The target is S-adenosylmethionine decarboxylase from Myxococcales.

Target sequence: MECDGPSLRDRARVEAFIDTVMGALSLRAAAPRMVHVFPGHAGVTALELLTESHLAIHTFPEHGALTLNLYCCKRRPSFDWAVALREAFGAKRVVVRELRREVEGPRP

Starting binder: SNYLVAAAFLAANAQFLPDGAEDILHEALMGSNDKKKRKAFMPNLKKYAKILKKPLKKIFGSSEDVDYAEKLLDQAEAEDNQ

A model of the two together, with the target as the first chain:
């Protein structure tokens, strides 16, 4: 994923993005959100932890990239990740995969 | 906590980890406040950090963040053993 590098160092933008996802998917955290800025290039790691799910994010500002994982045991409403990432970070390319082994249904 | 930061970093990069890693990482995250559970999951977390080095270096040009996560795991283990 290609993003604006400065926005990837901005923990407030990462947290706002998490808020957007949690609201859109009607998710409620089971623990306080964790946000940590890594040394060096100031990549941000953020975690929202739920009882049976988590949303984990890490940014690579030096490469204009972001990785994330939404771990769910249950089906969730569809979510337009490309639009949300574009709005939050200026993402130009987004690859979304349901490569998760946890079974809500058969994997393609 | 150093443990939680490292586990969350690994979880964010789970696409590069073996099948089943996300389940283990979720449990490690849920048990992050329990010293016994941290000890039980530590070998898995260290293994996953090692696995991430090549993919992240290949795709993003460096494994510096993985090296930092390994340091956090070592520090968390040392603190638990005190």
């Amino acid at each position: 994923m290609e993003c604006d590098g400065p926005s990837l160092r901005d923990r407030a933008r990462v947290e706002a993005f998490i808020d957007t996802v949690m609201g859109a998917l009607s998710l409620r955290a089971a623990a306080p959100r964790m946000v940590h800025v890594f040394p060096g290039h100031a990549g941000v790691t953020a975690l929202e932890l739920l009882t049976e799910s988590h949303l984990a994010i890490h940014t690579f500002p030096e490469h204009g990239a972001l990785t994330l994982n939404l771990y769910c045991c249950k089906r969730r409403p569809s979510f337009d990740w490309a639009v949300a990432l574009r709005e939050a970070f200026g993402a130009k390319r987004v690859v979304v995969r349901e490569l998760r082994r946890e079974v809500e249904g058969p994997r393609p | 906590s150093n443990y939680l930061v490292a586990a969350a970093f690994l979880a964010a990069n789970a696409q590069f980890l073996p099948d089943g890693a996300e389940d283990i990482l979720h449990e490690a995250l849920m048990g992050s406040n329990d010293k016994k559970k941290r000890k039980a999951f530590m070998p898995n977390l260290k293994k996953y950090a090692k696995i991430l080095k090549k993919p992240l270096k290949k795709i993003f040009g460096s494994s510096e963040d993985v090296d930092y996560a390994e340091k956090l795991l070592d520090q968390a283990e040392a603190e638990d053993n005190q």

Structures and binding effects alike are predictions from computer models, not measurements.

## Trial 1: L4N+E64S

With L4N+E64S, predicted binding is essentially unchanged. In the binder's first helix, L4 rests on target M34 and L47, while asparagine only grazes M34. In the fourth helix, serine gives up E64's hydrogen bond to target H41. Neither contact seems essential, and the starting design remains the running best.

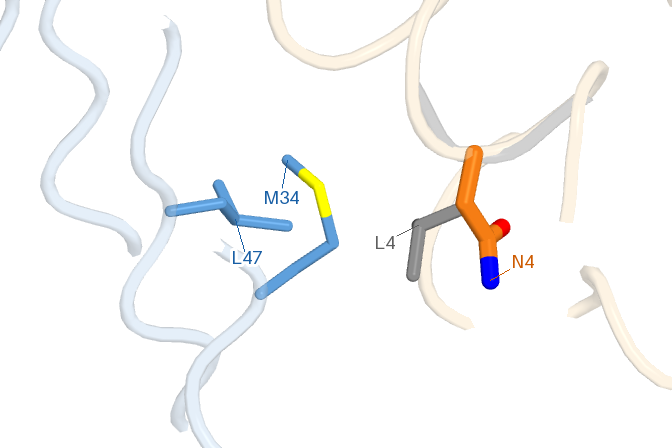
L4N beside target M34 and L47, with the old side chain gray, the new one orange and target residues blue. These views use one predicted model apiece and draw its polar contacts as dashes; the text goes by what most predictions agree on, which may be fewer bonds.

## Trial 2: D19G+E64A

D19G+E64A scores about level with the running best and is set aside. The binder's loop residue D19 only brushes target R101, and neither new residue keeps a steady contact. Once again, losing the bond to target H41 has no evident cost.

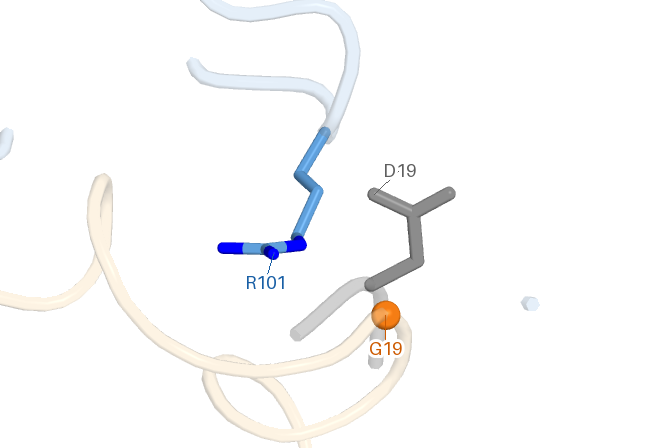
D19G near target R101.

## Trial 3: A8Q+M30L

Predicted binding is reduced by A8Q+M30L. The binder's small A8 sits against target L47, and glutamine reaches further, touching M34 and hydrogen-bonding to T45. But leucine at binder position 30 keeps only target L49, losing T51, and binder L4 and L56 lose packing too. The new hydrogen bonds may not repay the disturbed fit.

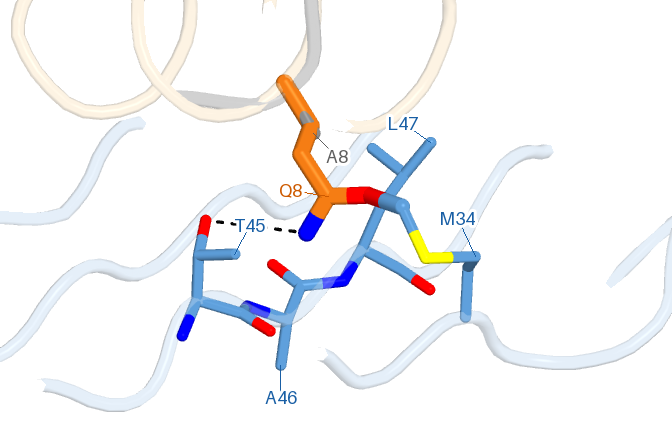
A8Q among target M34, T45 and L47.

## Trial 4: L56I+Y68W

L56I+Y68W leaves predicted binding about where it was, so neither swap is kept. In the binder's third helix, isoleucine meets target F60 just as leucine does. Tryptophan preserves Y68's packing on target F38 and P39 but drops its hydrogen bond to H36, suggesting that the bond is dispensable.

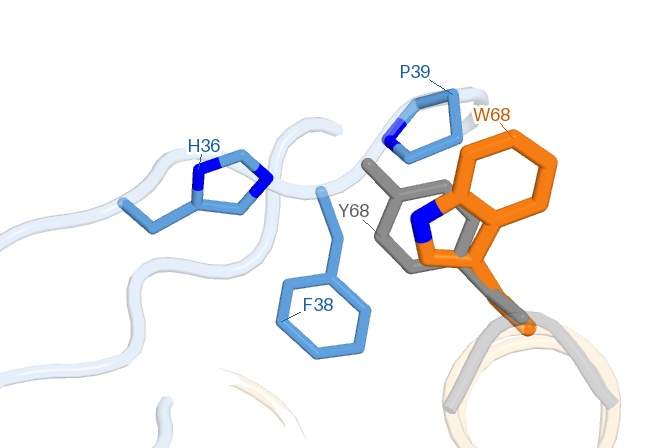
Y68W with target H36, F38 and P39.

## Trial 5: E22D+E64V

E22D+E64V makes no real difference to predicted binding, and the starting design stays. In the binder's second helix, the shorter aspartate still lies against target Y71, trading a hydrogen bond to N69 for a salt bridge with R101. Valine hardly reaches target H41, another sign that binder position 64 is tolerant.

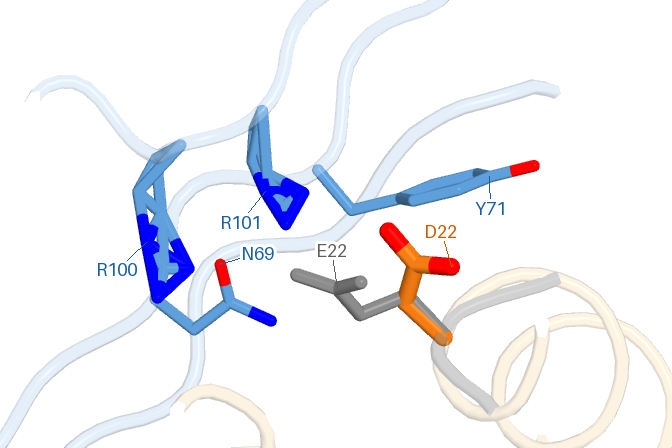
E22D near target N69, Y71 and R101.

## Trial 6: D23S+E64P

Predicted binding is improved by D23S+E64P, which becomes the running best. Binder D23 hydrogen-bonds to target Y71 but puts a negative charge near target E102. Serine loses the bond, keeps the packing and removes that charge. Proline only skims target H41, like earlier replacements at position 64. Relief of repulsion is a plausible explanation, though proline could also contribute by stiffening the backbone.

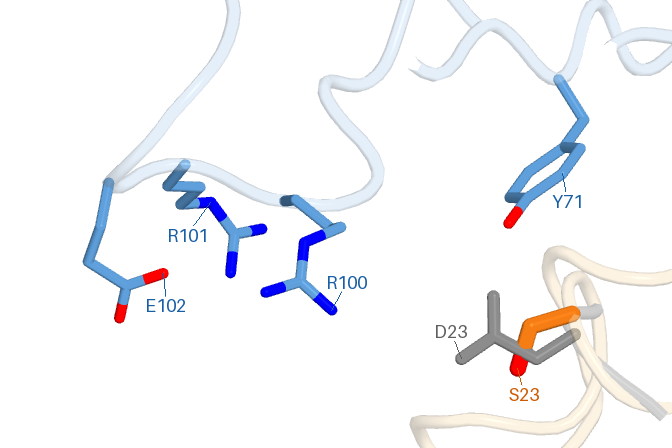
D23S with target Y71 and E102.

## Trial 7: F9V+N13T+Y68L

F9V+N13T+Y68L scores below the running best. Binder F9 lies against target F38 and H58, whereas valine touches F38 and T45 but misses H58. Threonine loses N13's hydrogen bond to target T67, and leucine loses Y68's contact with target P39. Each swap gives something up, so none can be singled out.

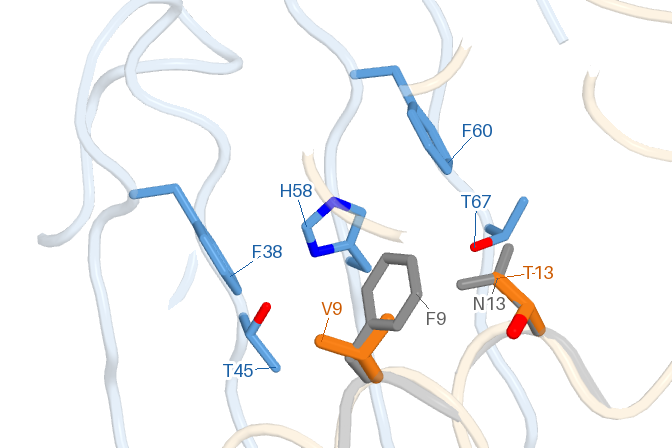
F9V and N13T with target F38, T45, H58 and T67.

## Trial 8: F9H+L29M

With F9H+L29M, predicted binding is reduced. Histidine keeps F9's partners, target F38 and H58, and adds a hydrogen bond to H58. Methionine keeps L29's partners, target L47, L49 and H54. The contacts alone don't explain the drop, though a more polar ring or a more flexible chain may suit these patches less well.

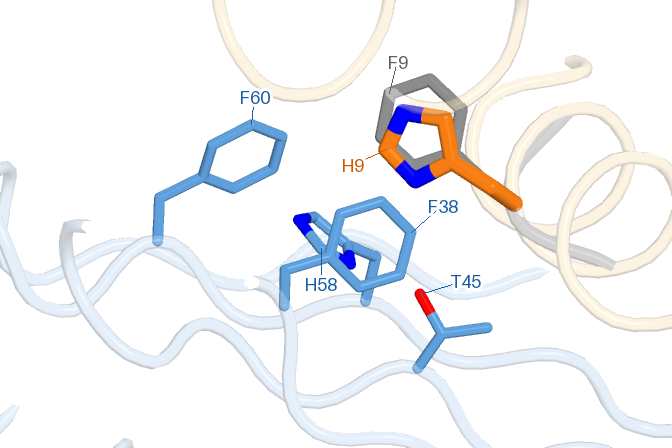
F9H beside target F38 and H58.

## Trial 9: F9Y+A12K

F9Y+A12K scores far below the running best, and the model cannot place the binder with confidence. Binder A12 normally nestles against target A56, I57 and H58, its backbone hydrogen-bonded to T67. A long, charged lysine probably has no room there, although the hydroxyl added at position 9 could also interfere.

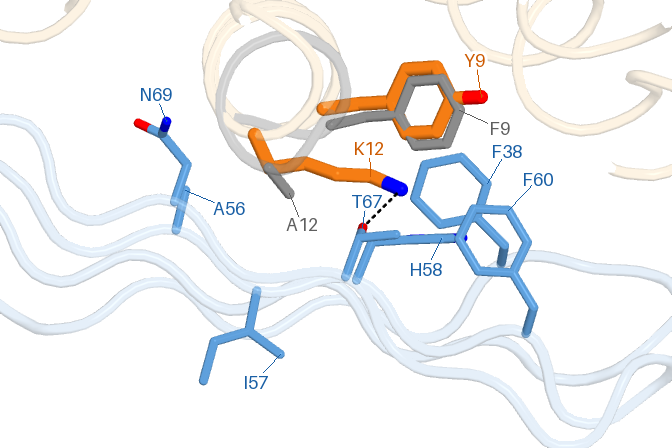
A12K and F9Y among target F38, A56, I57, H58 and T67.

## Trial 10: F9L+A12S+E22M

Predicted binding is reduced with F9L+A12S+E22M. Leucine still touches target F38 and H58. Serine keeps A12's contacts and adds a backbone hydrogen bond to target N69, and methionine packs against N69 as well as Y71. Binder A11, Q15 and S62 also gain hydrogen bonds. These gains don't explain the result, but leucine may fill its site less well than an aromatic ring.

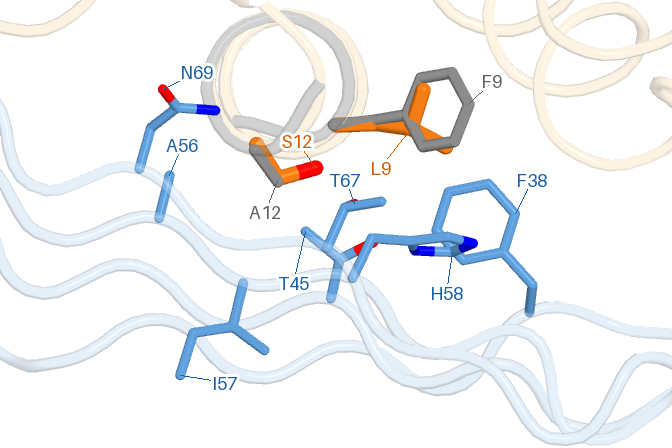
A12S and F9L with target F38, A56, H58, T67 and N69.

## Trial 11: A8H+E22L

A8H+E22L sharply reduces predicted binding and leaves no reliable bound structure. Histidine puts a ring where binder A8 meets target L47, while leucine replaces the polar E22 against target Y71. Together with the glutamine result, this hints that position 8 has little spare room, though neither swap there is tested alone.

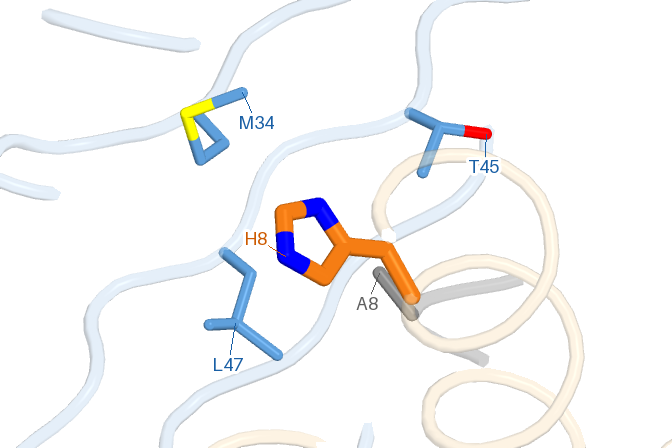
A8H near target M34, T45 and L47.

## Trial 12: V5T+A14R+E22S

V5T+A14R+E22S scores above the running best and takes its place. Threonine keeps V5's packing on target H36 and F38 but loses M34. Where binder A14 hardly reaches target N69, arginine packs against it and forms a salt bridge with target E102. Serine stays on target Y71 and hydrogen-bonds to E102 too. Giving this acidic residue complementary partners probably helps, but the swaps' separate contributions are unknown.

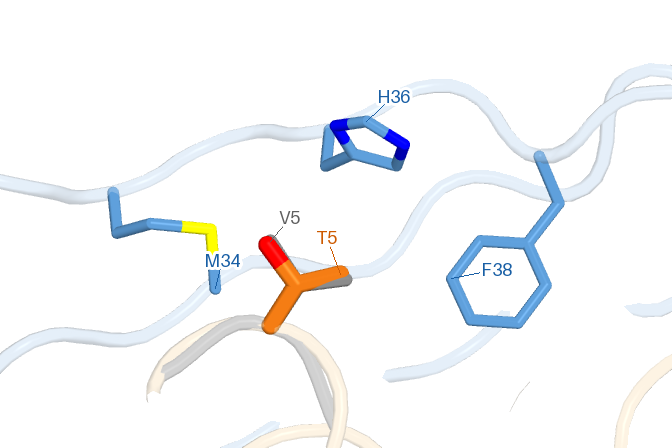
V5T with target M34, H36 and F38.

## Trial 13: I24T+L56M

With I24T+L56M, predicted binding is improved, and both swaps carry forward. Binder position 24 has no steady target contact before or after, and methionine packs on target F60 as L56 does. The contacts offer no clear reason for the gain. A subtler fit against that ring or an effect on the binder's own fold is possible.

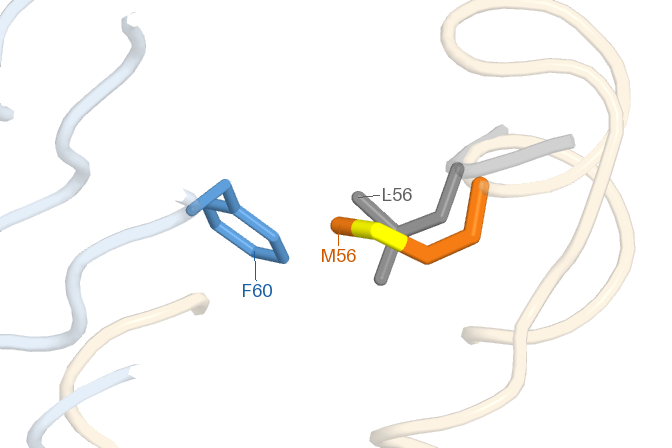
L56M against target F60.

## Trial 14: L4S+F9L+S23G

L4S+F9L+S23G scores far below the running best. Serine loses L4's hold on target L47 and only brushes M34. Leucine retains target F38 and H58, and glycine, like S23, has little contact with target Y71. Elsewhere, binder R14 and S22 both lose their bonds to target E102. Glycine may loosen the second helix, compounding the loss of the ring at position 9.

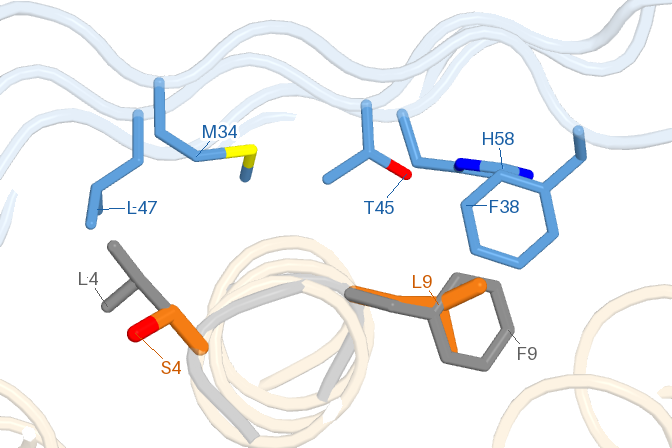
F9L and L4S with target M34, F38, L47 and H58.

## Trial 15: F9D+L29A

Predicted binding is greatly reduced by F9D+L29A, with no dependable placement of the binder. Aspartate brings a charge to where F9 meets target F38 and H58, and alanine removes most of the side chain that covers target L47, L49 and H54. Stripping hydrophobic bulk from both helices probably undermines the interface.

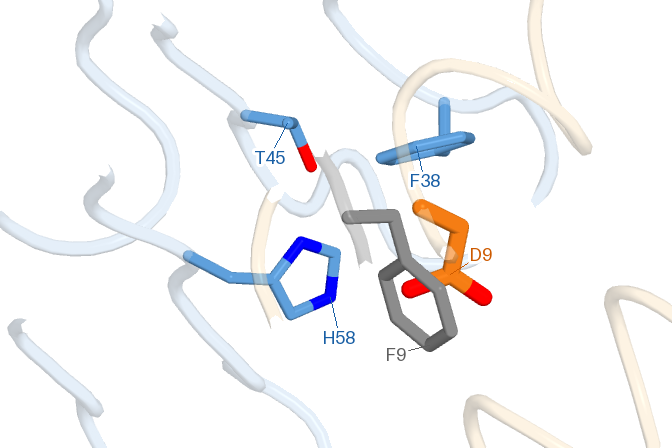
F9D near target F38 and H58.

## Trial 16: F9M+S22E+Y68D

F9M+S22E+Y68D lands far below the running best in predicted binding. Methionine keeps F9's partners, but aspartate retains only target F38 from Y68's contacts, losing H36 and P39. Restoring glutamate at binder position 22 removes the hydrogen bond to target E102, and binder R14's salt bridge disappears as well. Returning a negative charge to this area may be part of the cost.

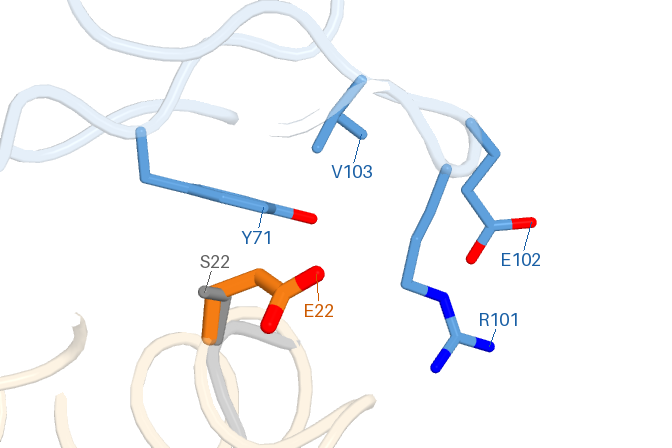
S22E with target Y71, R101 and E102.

## Trial 17: F9L+L29V

For F9L+L29V, predicted binding is much reduced. Leucine again touches target F38 and H58, while the shorter valine keeps target L47 and L49 but misses H54. Binder M30 also loses target T51, and Y68 its bond to target H36. Shrinking both hydrophobic side chains likely loosens the fit.

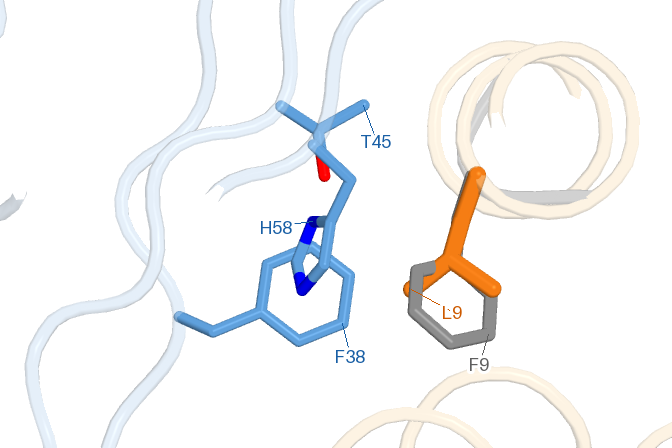
F9L beside target F38, T45 and H58.

## What this target wants

The best design comes from trial 13 and scores far above the start, with a confidently predicted interface. It carries V5T+A14R+E22S+D23S+I24T+L56M+E64P.

Final binder: SNYLTAAAFLAANRQFLPDGASSTLHEALMGSNDKKKRKAFMPNLKKYAKILKKPMKKIFGSSPDVDYAEKLLDQAEAEDNQ

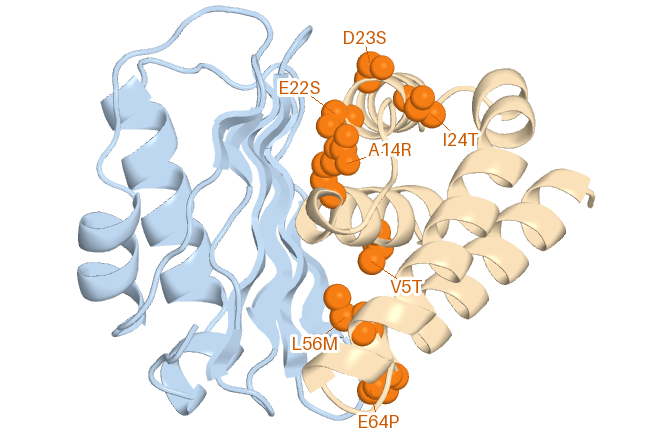
The final complex, with the target pale blue, the binder pale orange and side chains that differ from the start as orange spheres.

The predictions favor hydrophobic side chains fitted closely to the target's strands. On the binder, that means F9 against target F38 and H58, and L29 against target L47, L49 and H54. Every trial replacing either scores lower, though always with other swaps present. Alanine appears to suit the close approaches at binder positions 8 and 12.

Around these, binder N13 hydrogen-bonds to target T67, M30 covers target L49 and T51, and a large aromatic at binder position 68 covers target F38 and P39. Binder M56 and F60 meet the target's F60, and binder H26, never varied, reaches target T51 through H54 and Y71. Binder position 64 is forgiving.

Near target E102, the predictions favor a positive charge at binder position 14 and small, neutral, polar residues at 22 and 23. They argue against acids facing E102, bulk at binder positions 8 and 12, and giving up hydrophobic fit for extra hydrogen bonds.